Engineer: The target is a bacterial RelE/ParE family toxin from a type II toxin-antitoxin system, and the binder is a 124-residue nanobody.

Target: MAYKLAIPEHTEHQIDKCISYIVNTLRNPSAASAVLDDIEHAYDLLEETAESFAFCKDPYLQSKGYRKLTLEKHDYVFIYRVDGETVYLAGFFHMLENYRTKL

Starting design: QVQLVESGGGLVQPGGSLRLSCVASGFTSETFSDSSFGWFRQAPGKEREGLSLIGNAGSRFTSYSDSVKGRFTISRDNAKNTVYLQMNSLKPEDTAVYYCVAVVYEGGDVYEYWGQGTQVTVSS

Predicted structure:
């Protein structure tokens, strides 16, 4: 079964801020491109098999049905939930963020 | 020989629009399609500033800095090996030399290629 991604504006903004920081502040388009590739890989995984990844370990997030997908090569996570055939990408965060308070 | 050549700069009044082009010569269609591209700018006396990035031809991704989001749009035409920057609602602080960059993967290495730049001046 294939899933459809629902990427809300706030999640797109979180991604844009990450990439923009790497491009603008770090002046490193190669690193930005690498993170982008890792994000696109994550999208492919979610479109194919979103329910294969674990629920968040935080009890509050878990009770809300949130799952976590960590990027393969970079220290970022998607927090998401599945609603029927739709994957709702609730947020994009650095792994060290306290993202519970931001969901 | 890989080369990026920007064009489309010039003098424009505040609130106006320009479209910059970045022609990638020496790229095969495959290399161009596999590459990511970006736009940077540099105003006199300032550090180079990243504005936007567009993923390879199969990507769904574009990114913008907060300073240009909503006003600038990056796009690519893979048939013409060309990347564009549509700039709307231009402001005097957008005055700068604008550079195109290509991020190219080959043989497990990453290469950056930069254009020579095109001047944009926003002035009454």
């Amino acid at each position: 079964m294939a899933y459809k991604l629902a990427i809300p504006e706030h999640t797109e903004h979180q991604i844009d801020k990450c990439i923009s920081y790497i491009v603008n502040t770090l002046r490193n388009p190669s690193a930005a491109s690498a993170v982008l590739d890792d994000i696109e890989h994550a999208y492919d995984l979610l479109e194919e098999t979103a329910e294969s990844f674990a629920f968040c370990k935080d009890p509050y997030l878990q009770s809300k049905g949130y799952r976590k997908l960590t990027l393969e090569k970079h220290d970022y996570v998607f927090i998401y939930r599945v609603d029927g055939e739709t994957v709702y990408l609730a947020g994009f965060f650095h792994m060290l963020e306290n993202y519970r308070t931001k969901l | 020989q890989v080369q990026l050549v920007e064009s489309g700069g010039g003098l424009v009044q505040p609130g106006g629009s320009l479209r910059l082009s970045c022609v990638a010569s020496g790229f095969t269609s495959e290399t161009f399609s596999d590459s990511s591209f970006g736009w940077f700018r540099q105003a006199p006396g300032k550090e180079r500033e990243g504005l936007s990035l567009i993923g390879n031809a199969g990507s769904r991704f574009t990114s913008y800095s907060d300073s240009v989001k909503g006003r600038f749009t990056i796009s690519r035409d893979n048939a013409k090996n060309t990347v564009y920057l549509q700039m709307n609602s231009l402001k005097p602080e957008d005055t700068a030399v604008y550079y195109c960059v290509a991020v190219v993967y080959e043989g497990g290495d990453v290469y950056e290629y930069w254009g020579q730049g095109t001047q944009v001046t926003v002035s009454s």

How does the binder sit?

Analyst: Every structure and outcome here is predicted by a model, and none is measured. Numbering is sequential along each chain, not by an antibody scheme.

The nanobody lies against a mostly helical surface. Its CDR2 reaches the target's hydrophobic L36 and acidic E40 and E47, while CDR3 covers target P29, S30 and S33. The framework joins in: binder F40 rests on target V23 and P29, and binder E47 and K69 form salt bridges with target R27 and D16, respectively.

Engineer: In CDR3, binder E112 rests against target P29 and hydrogen-bonds to S30. Might E112V be expected to bind more poorly?

Analyst: No; binding should be similar, and the starting design remains the parent. Valine cannot make those side-chain hydrogen bonds, but the variant's pose is too uncertain to explain why it is tolerated.

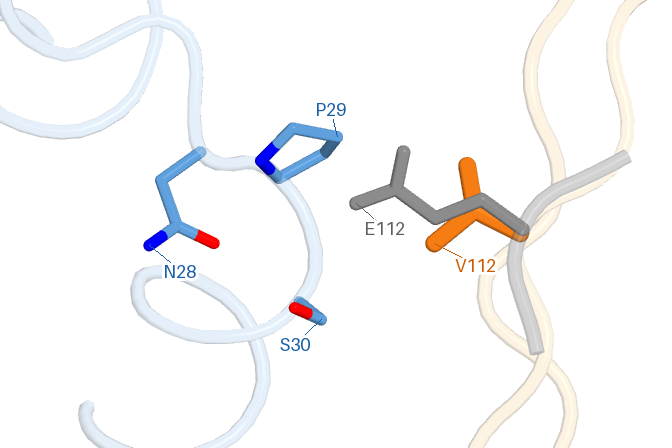
Binder E112V beside target N28, P29 and S30, with the old side chain gray, the new one orange and target residues blue. The close-ups each come from a single predicted structure, whose polar contacts are dashed; the discussion ignores those that don't recur across predictions.

Engineer: Binder Y105, also in CDR3, hydrogen-bonds to target S33. With Y105F/E112Y, which changes the S30 partner too, does the binder become less sticky?

Analyst: Yes, it is predicted to be less sticky. No reliable pose emerges. Losing the hydroxyl at 105 and the carboxylate at 112 may loosen CDR3, though their effects cannot be separated.

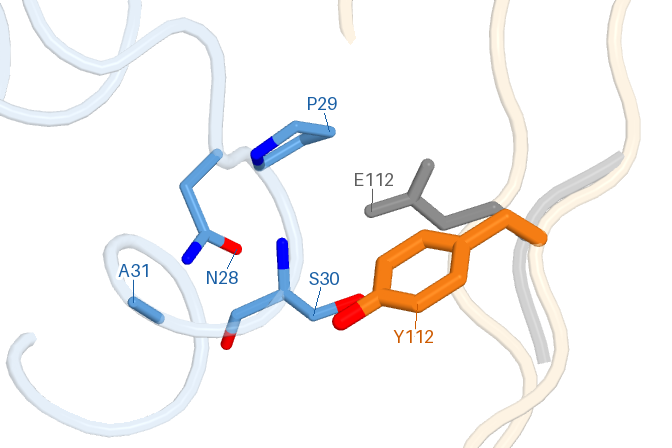
E112Y, laid onto the parent's pose, near target N28, P29, S30 and A31.

Engineer: Binder R60 in CDR2 contacts target E40 and Y43 and pairs with target E47. Binder V103 in CDR3 covers target P29, S30 and S33. What's R60H/V103Q likely to do to binding?

Analyst: Likely diminish it. The new contacts are uncertain. Histidine is shorter than arginine and mostly neutral, while glutamine makes a nonpolar contact polar, so either edit could be responsible.

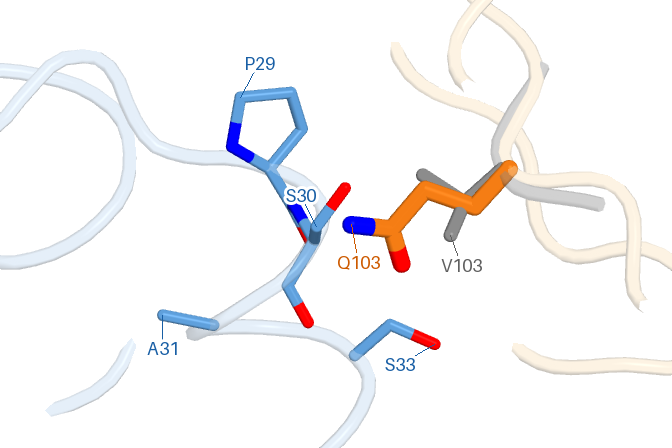
V103Q, overlaid on the parent's pose, beside target P29, S30, A31 and S33.

Engineer: Binder L53 in CDR2 sits against target A32. How would binding shift with L53Y?

Analyst: It would probably weaken. The variant cannot be placed with confidence, but a tyrosine ring may be too bulky for the space leucine fills.

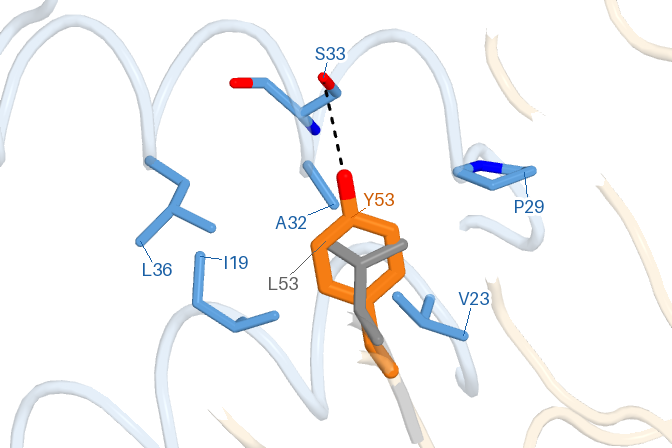
L53Y among target I19, V23, P29, A32, S33 and L36.

Engineer: Binder F61 in CDR2 touches target I15, I19 and L36, and binder Y105 bonds to target S33. True or false: F61T/Y105R makes a weaker binder.

Analyst: False; it is predicted to be stronger and becomes the parent. T61 keeps only the L36 contact, and R105 just grazes target D37. Binder S59 now also presses against target E40, and binder S63 gains hydrogen bonds to target D16 and the S20 backbone. A smaller residue at 61 may let its neighbours settle closer, and arginine may suit the acidic surroundings, but neither edit earns the credit alone.

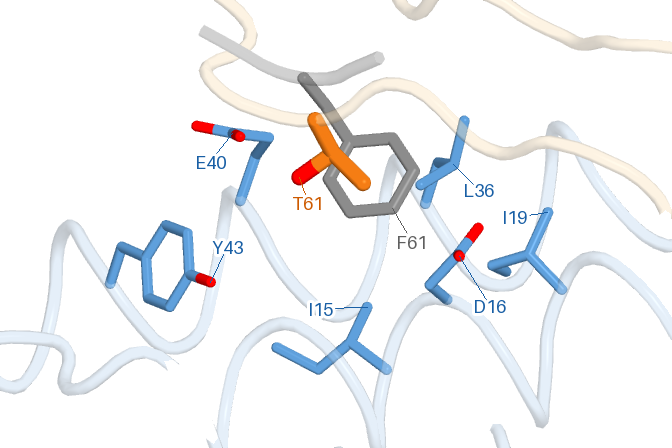
F61T with target I15, D16, I19, L36, E40 and Y43.

Engineer: Binder N56 in CDR2 only brushes target D37. Might N56R be expected to bind more poorly?

Analyst: No; it should bind far better, and it becomes the parent. R56 forms a salt bridge with D37. Binder R60 adds one with target D44, and both R60 and T61 settle against target E40, although some contacts with target D16, V23 and R27 drop away. Arginine probably supplies the reach and positive charge that asparagine lacks, anchoring CDR2 along the acidic helix.

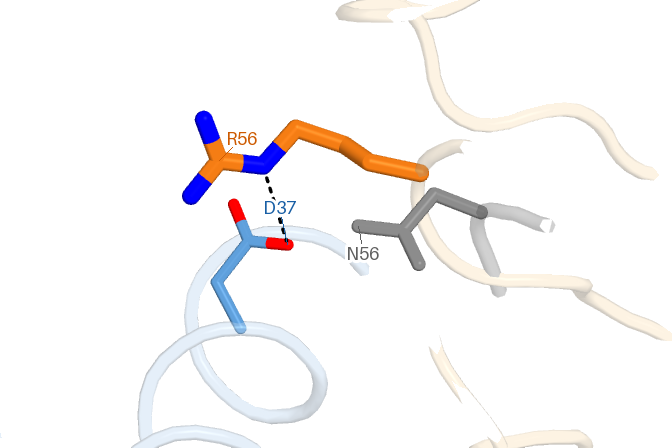
N56R beside target D37.

Engineer: Binder R60 now pairs with target E40, D44 and E47, while binder R105 bonds to target S33 and pairs with D37. Does R60P/R105L make the binder less sticky?

Analyst: Yes, less sticky in the prediction. P60 scarcely reaches E40, L105 has no lasting contact, and binder S59 lets go of E40. Removing positive charge opposite an acidic surface is the likely cost.

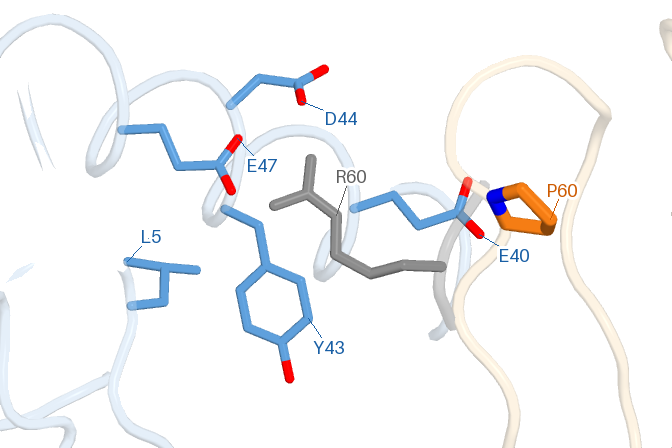
R60P near target L5, E40, Y43, D44 and E47.

Engineer: Binder R56 pairs with target D37, and binder T61 lies against target L36, E40 and Y43. What's R56E/T61L likely to do to binding?

Analyst: Likely reduce it. E56 puts a negative charge close to D37. L61 keeps threonine's partners and adds target I39, but binder S59 and R60 lose contacts with E40. Repulsion is a plausible cause, and the larger leucine may also displace the loop.

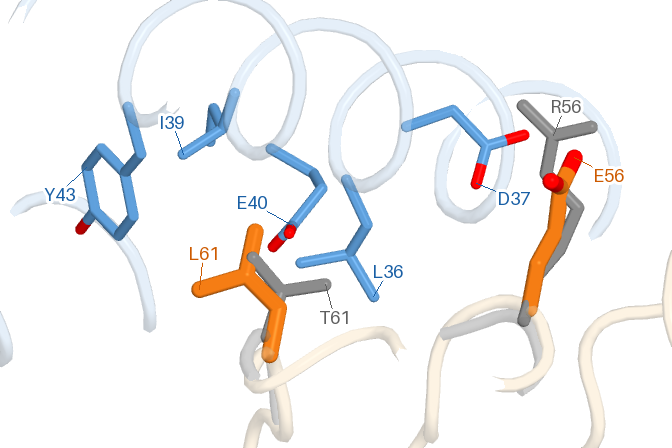
R56E/T61L with target L36, D37, I39, E40 and Y43.

Engineer: In this parent, binder V103 touches target S30 and S33. How would binding shift with V103Y?

Analyst: It would probably not shift, so the parent stays. Y103 also reaches target P29, but binder E112 loses its contacts with P29 and the S30 backbone. Gains and losses may cancel.

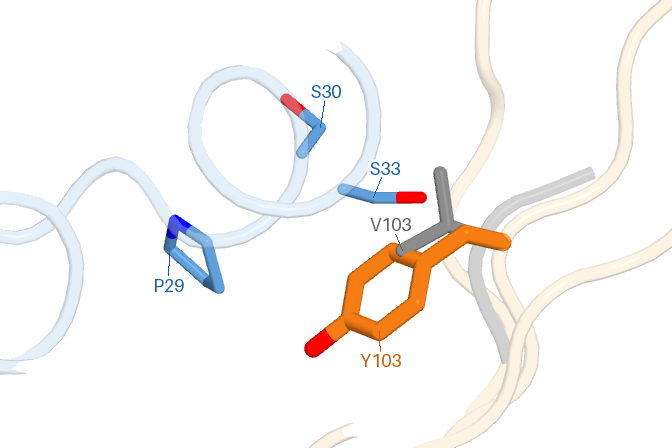
V103Y beside target P29, S30 and S33.

Engineer: Take binder R56 again, paired with target D37, and T61, against target L36, E40 and Y43. True or false: R56P/T61F makes a weaker binder.

Analyst: True; it is predicted to be far weaker. There is no dependable pose. Proline cannot form the salt bridge and may distort CDR2, while restoring phenylalanine may undo the loop's closer fit.

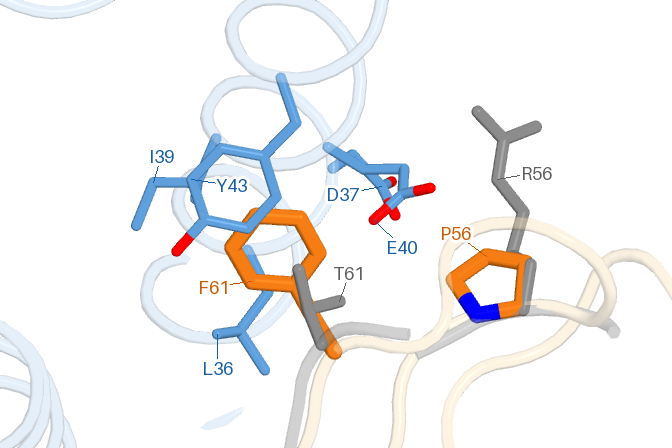
R56P/T61F, laid onto the parent's pose, near target L36, D37, I39, E40 and Y43.

Engineer: Given that binder V103 rests on target S30 and S33, might V103G be expected to bind more poorly?

Analyst: Yes, poorer binding is expected. G103 makes no consistent contact, although binder V110 picks up target S30. Glycine probably leaves the patch uncovered and makes CDR3 more flexible.

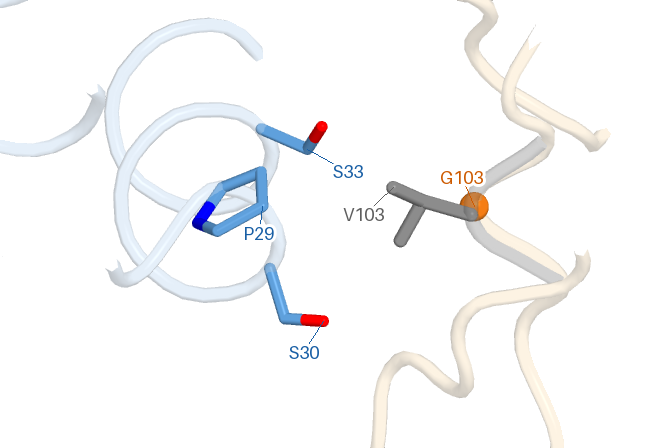
V103G with target P29, S30 and S33.

Engineer: Binder R60 pairs with target E40, D44 and E47, and binder E112 contacts target P29 and S30. With R60S/E112R, does the binder become less sticky?

Analyst: Yes, it is expected to be much less sticky. Its placement is unresolved. Serine is short and uncharged, so the salt bridges at 60 presumably vanish, and reversing the charge at 112 may add to the cost.

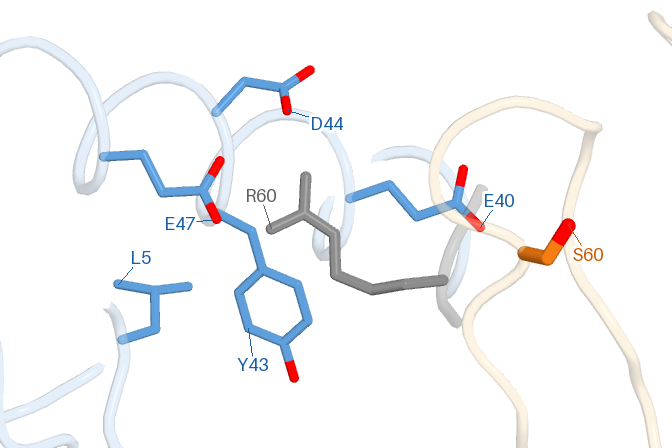
R60S, overlaid on the parent's pose, near target L5, E40, Y43, D44 and E47.

Engineer: Binder T61 meets target L36, E40 and Y43, and binder R105 holds target S33 and D37. What's T61F/R105N likely to do to binding?

Analyst: Likely diminish it greatly. F61 touches target I15 and L36, and N105 only skims D37. Binder S59 and R60 lose contacts with target E40, and framework contacts rearrange around target N24. That suggests a shifted binder as well as a lost salt bridge, with each edit's share unknown.

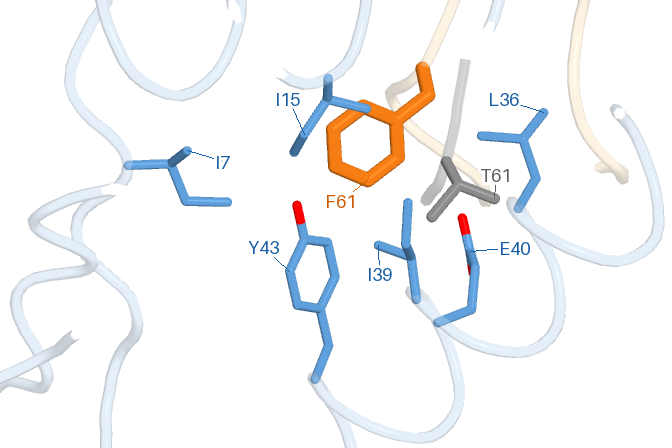
T61F among target I7, I15, L36, I39, E40 and Y43.

Engineer: Binder R60 lies against target Y43 while pairing with target E40, D44 and E47. How would binding shift with R60N alone?

Analyst: It would likely weaken sharply. N60 finds no stable partner, and binder T61 loses Y43. This single edit isolates the arginine's importance, which probably comes from a long, positive side chain reaching the acidic cluster.

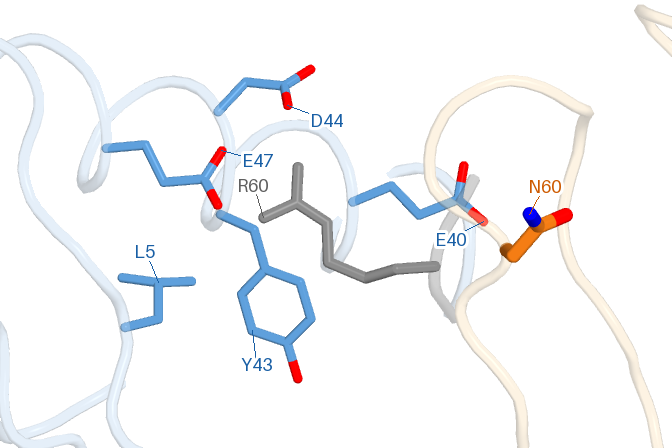
R60N beside target L5, E40, Y43, D44 and E47.

Engineer: Binder R60 faces that cluster, and binder R105 engages target S33 and D37. True or false: R60P/R105Y makes a weaker binder.

Analyst: True, weaker binding is predicted. Y105 keeps a hydrogen bond to target S33 but has no salt bridge, and P60 hardly meets E40. Lost charge pairing is again the likely reason. The contacts don't explain why both R60P designs suffer less than R60N.

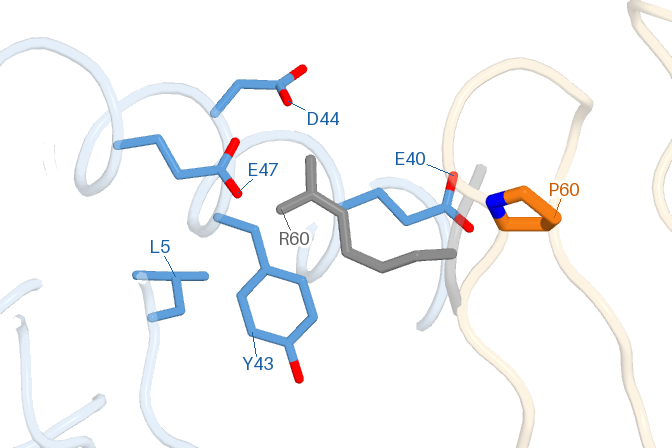
R60P with target L5, E40, Y43, D44 and E47.

Engineer: The binder's own S33, in CDR1, has no persistent target contact, while binder V103 touches target S30 and S33. Might S33N/V103I be expected to bind more poorly?

Analyst: No; it should bind better, and both edits are kept. Binder N33 still has no regular partner, while I103 adds target P29. Binder E47 and R48 regain contacts with target R27. Isoleucine may fill the patch without disturbing binder E112 as tyrosine does, but an indirect contribution from S33N remains possible.

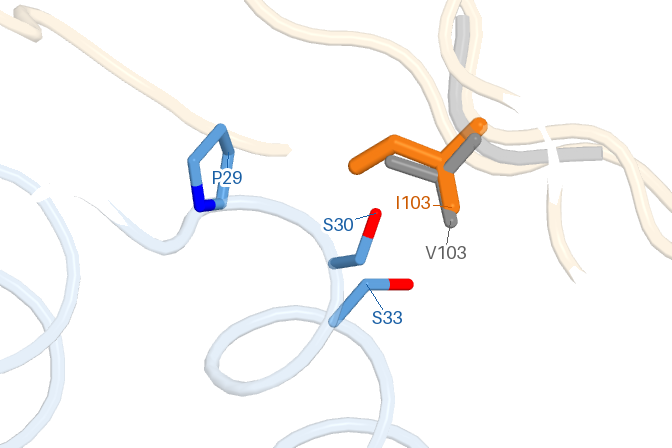
V103I beside target P29, S30 and S33.

Engineer: Which design is best overall?

Analyst: The one carrying S33N/N56R/F61T/V103I/Y105R. It is predicted to bind far better than the starting design, and its interface is modelled with confidence.

Final design: QVQLVESGGGLVQPGGSLRLSCVASGFTSETFNDSSFGWFRQAPGKEREGLSLIGRAGSRTTSYSDSVKGRFTISRDNAKNTVYLQMNSLKPEDTAVYYCVAIVREGGDVYEYWGQGTQVTVSS

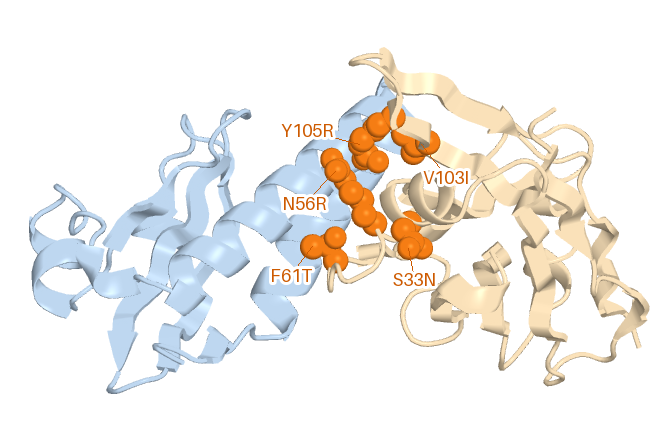
The whole final complex, with the target pale blue, the binder pale orange and side chains that differ from the start as orange spheres.

Engineer: What does this target want from a binder?

Analyst: The predictions favor long, positive side chains along its acidic helix. The clearest cases are binder R56 facing target D37 and binder R60 facing target E40, D44 and E47. Binder R105 also pairs with D37, though its support comes only from combined edits.

They favor modest bulk nearby: leucine at binder 53, a branched hydrophobic residue at 103 over target P29, S30 and S33, and threonine at 61, again judged only in combination. Binder 112 tolerates valine. Framework F40, E47 and K69 complete the modelled interface, but no edit tests them.

The predictions argue against removing the arginines, placing an acid beside target D37, putting aromatic rings at binder 53 or 61, and stripping binder 103 down to glycine.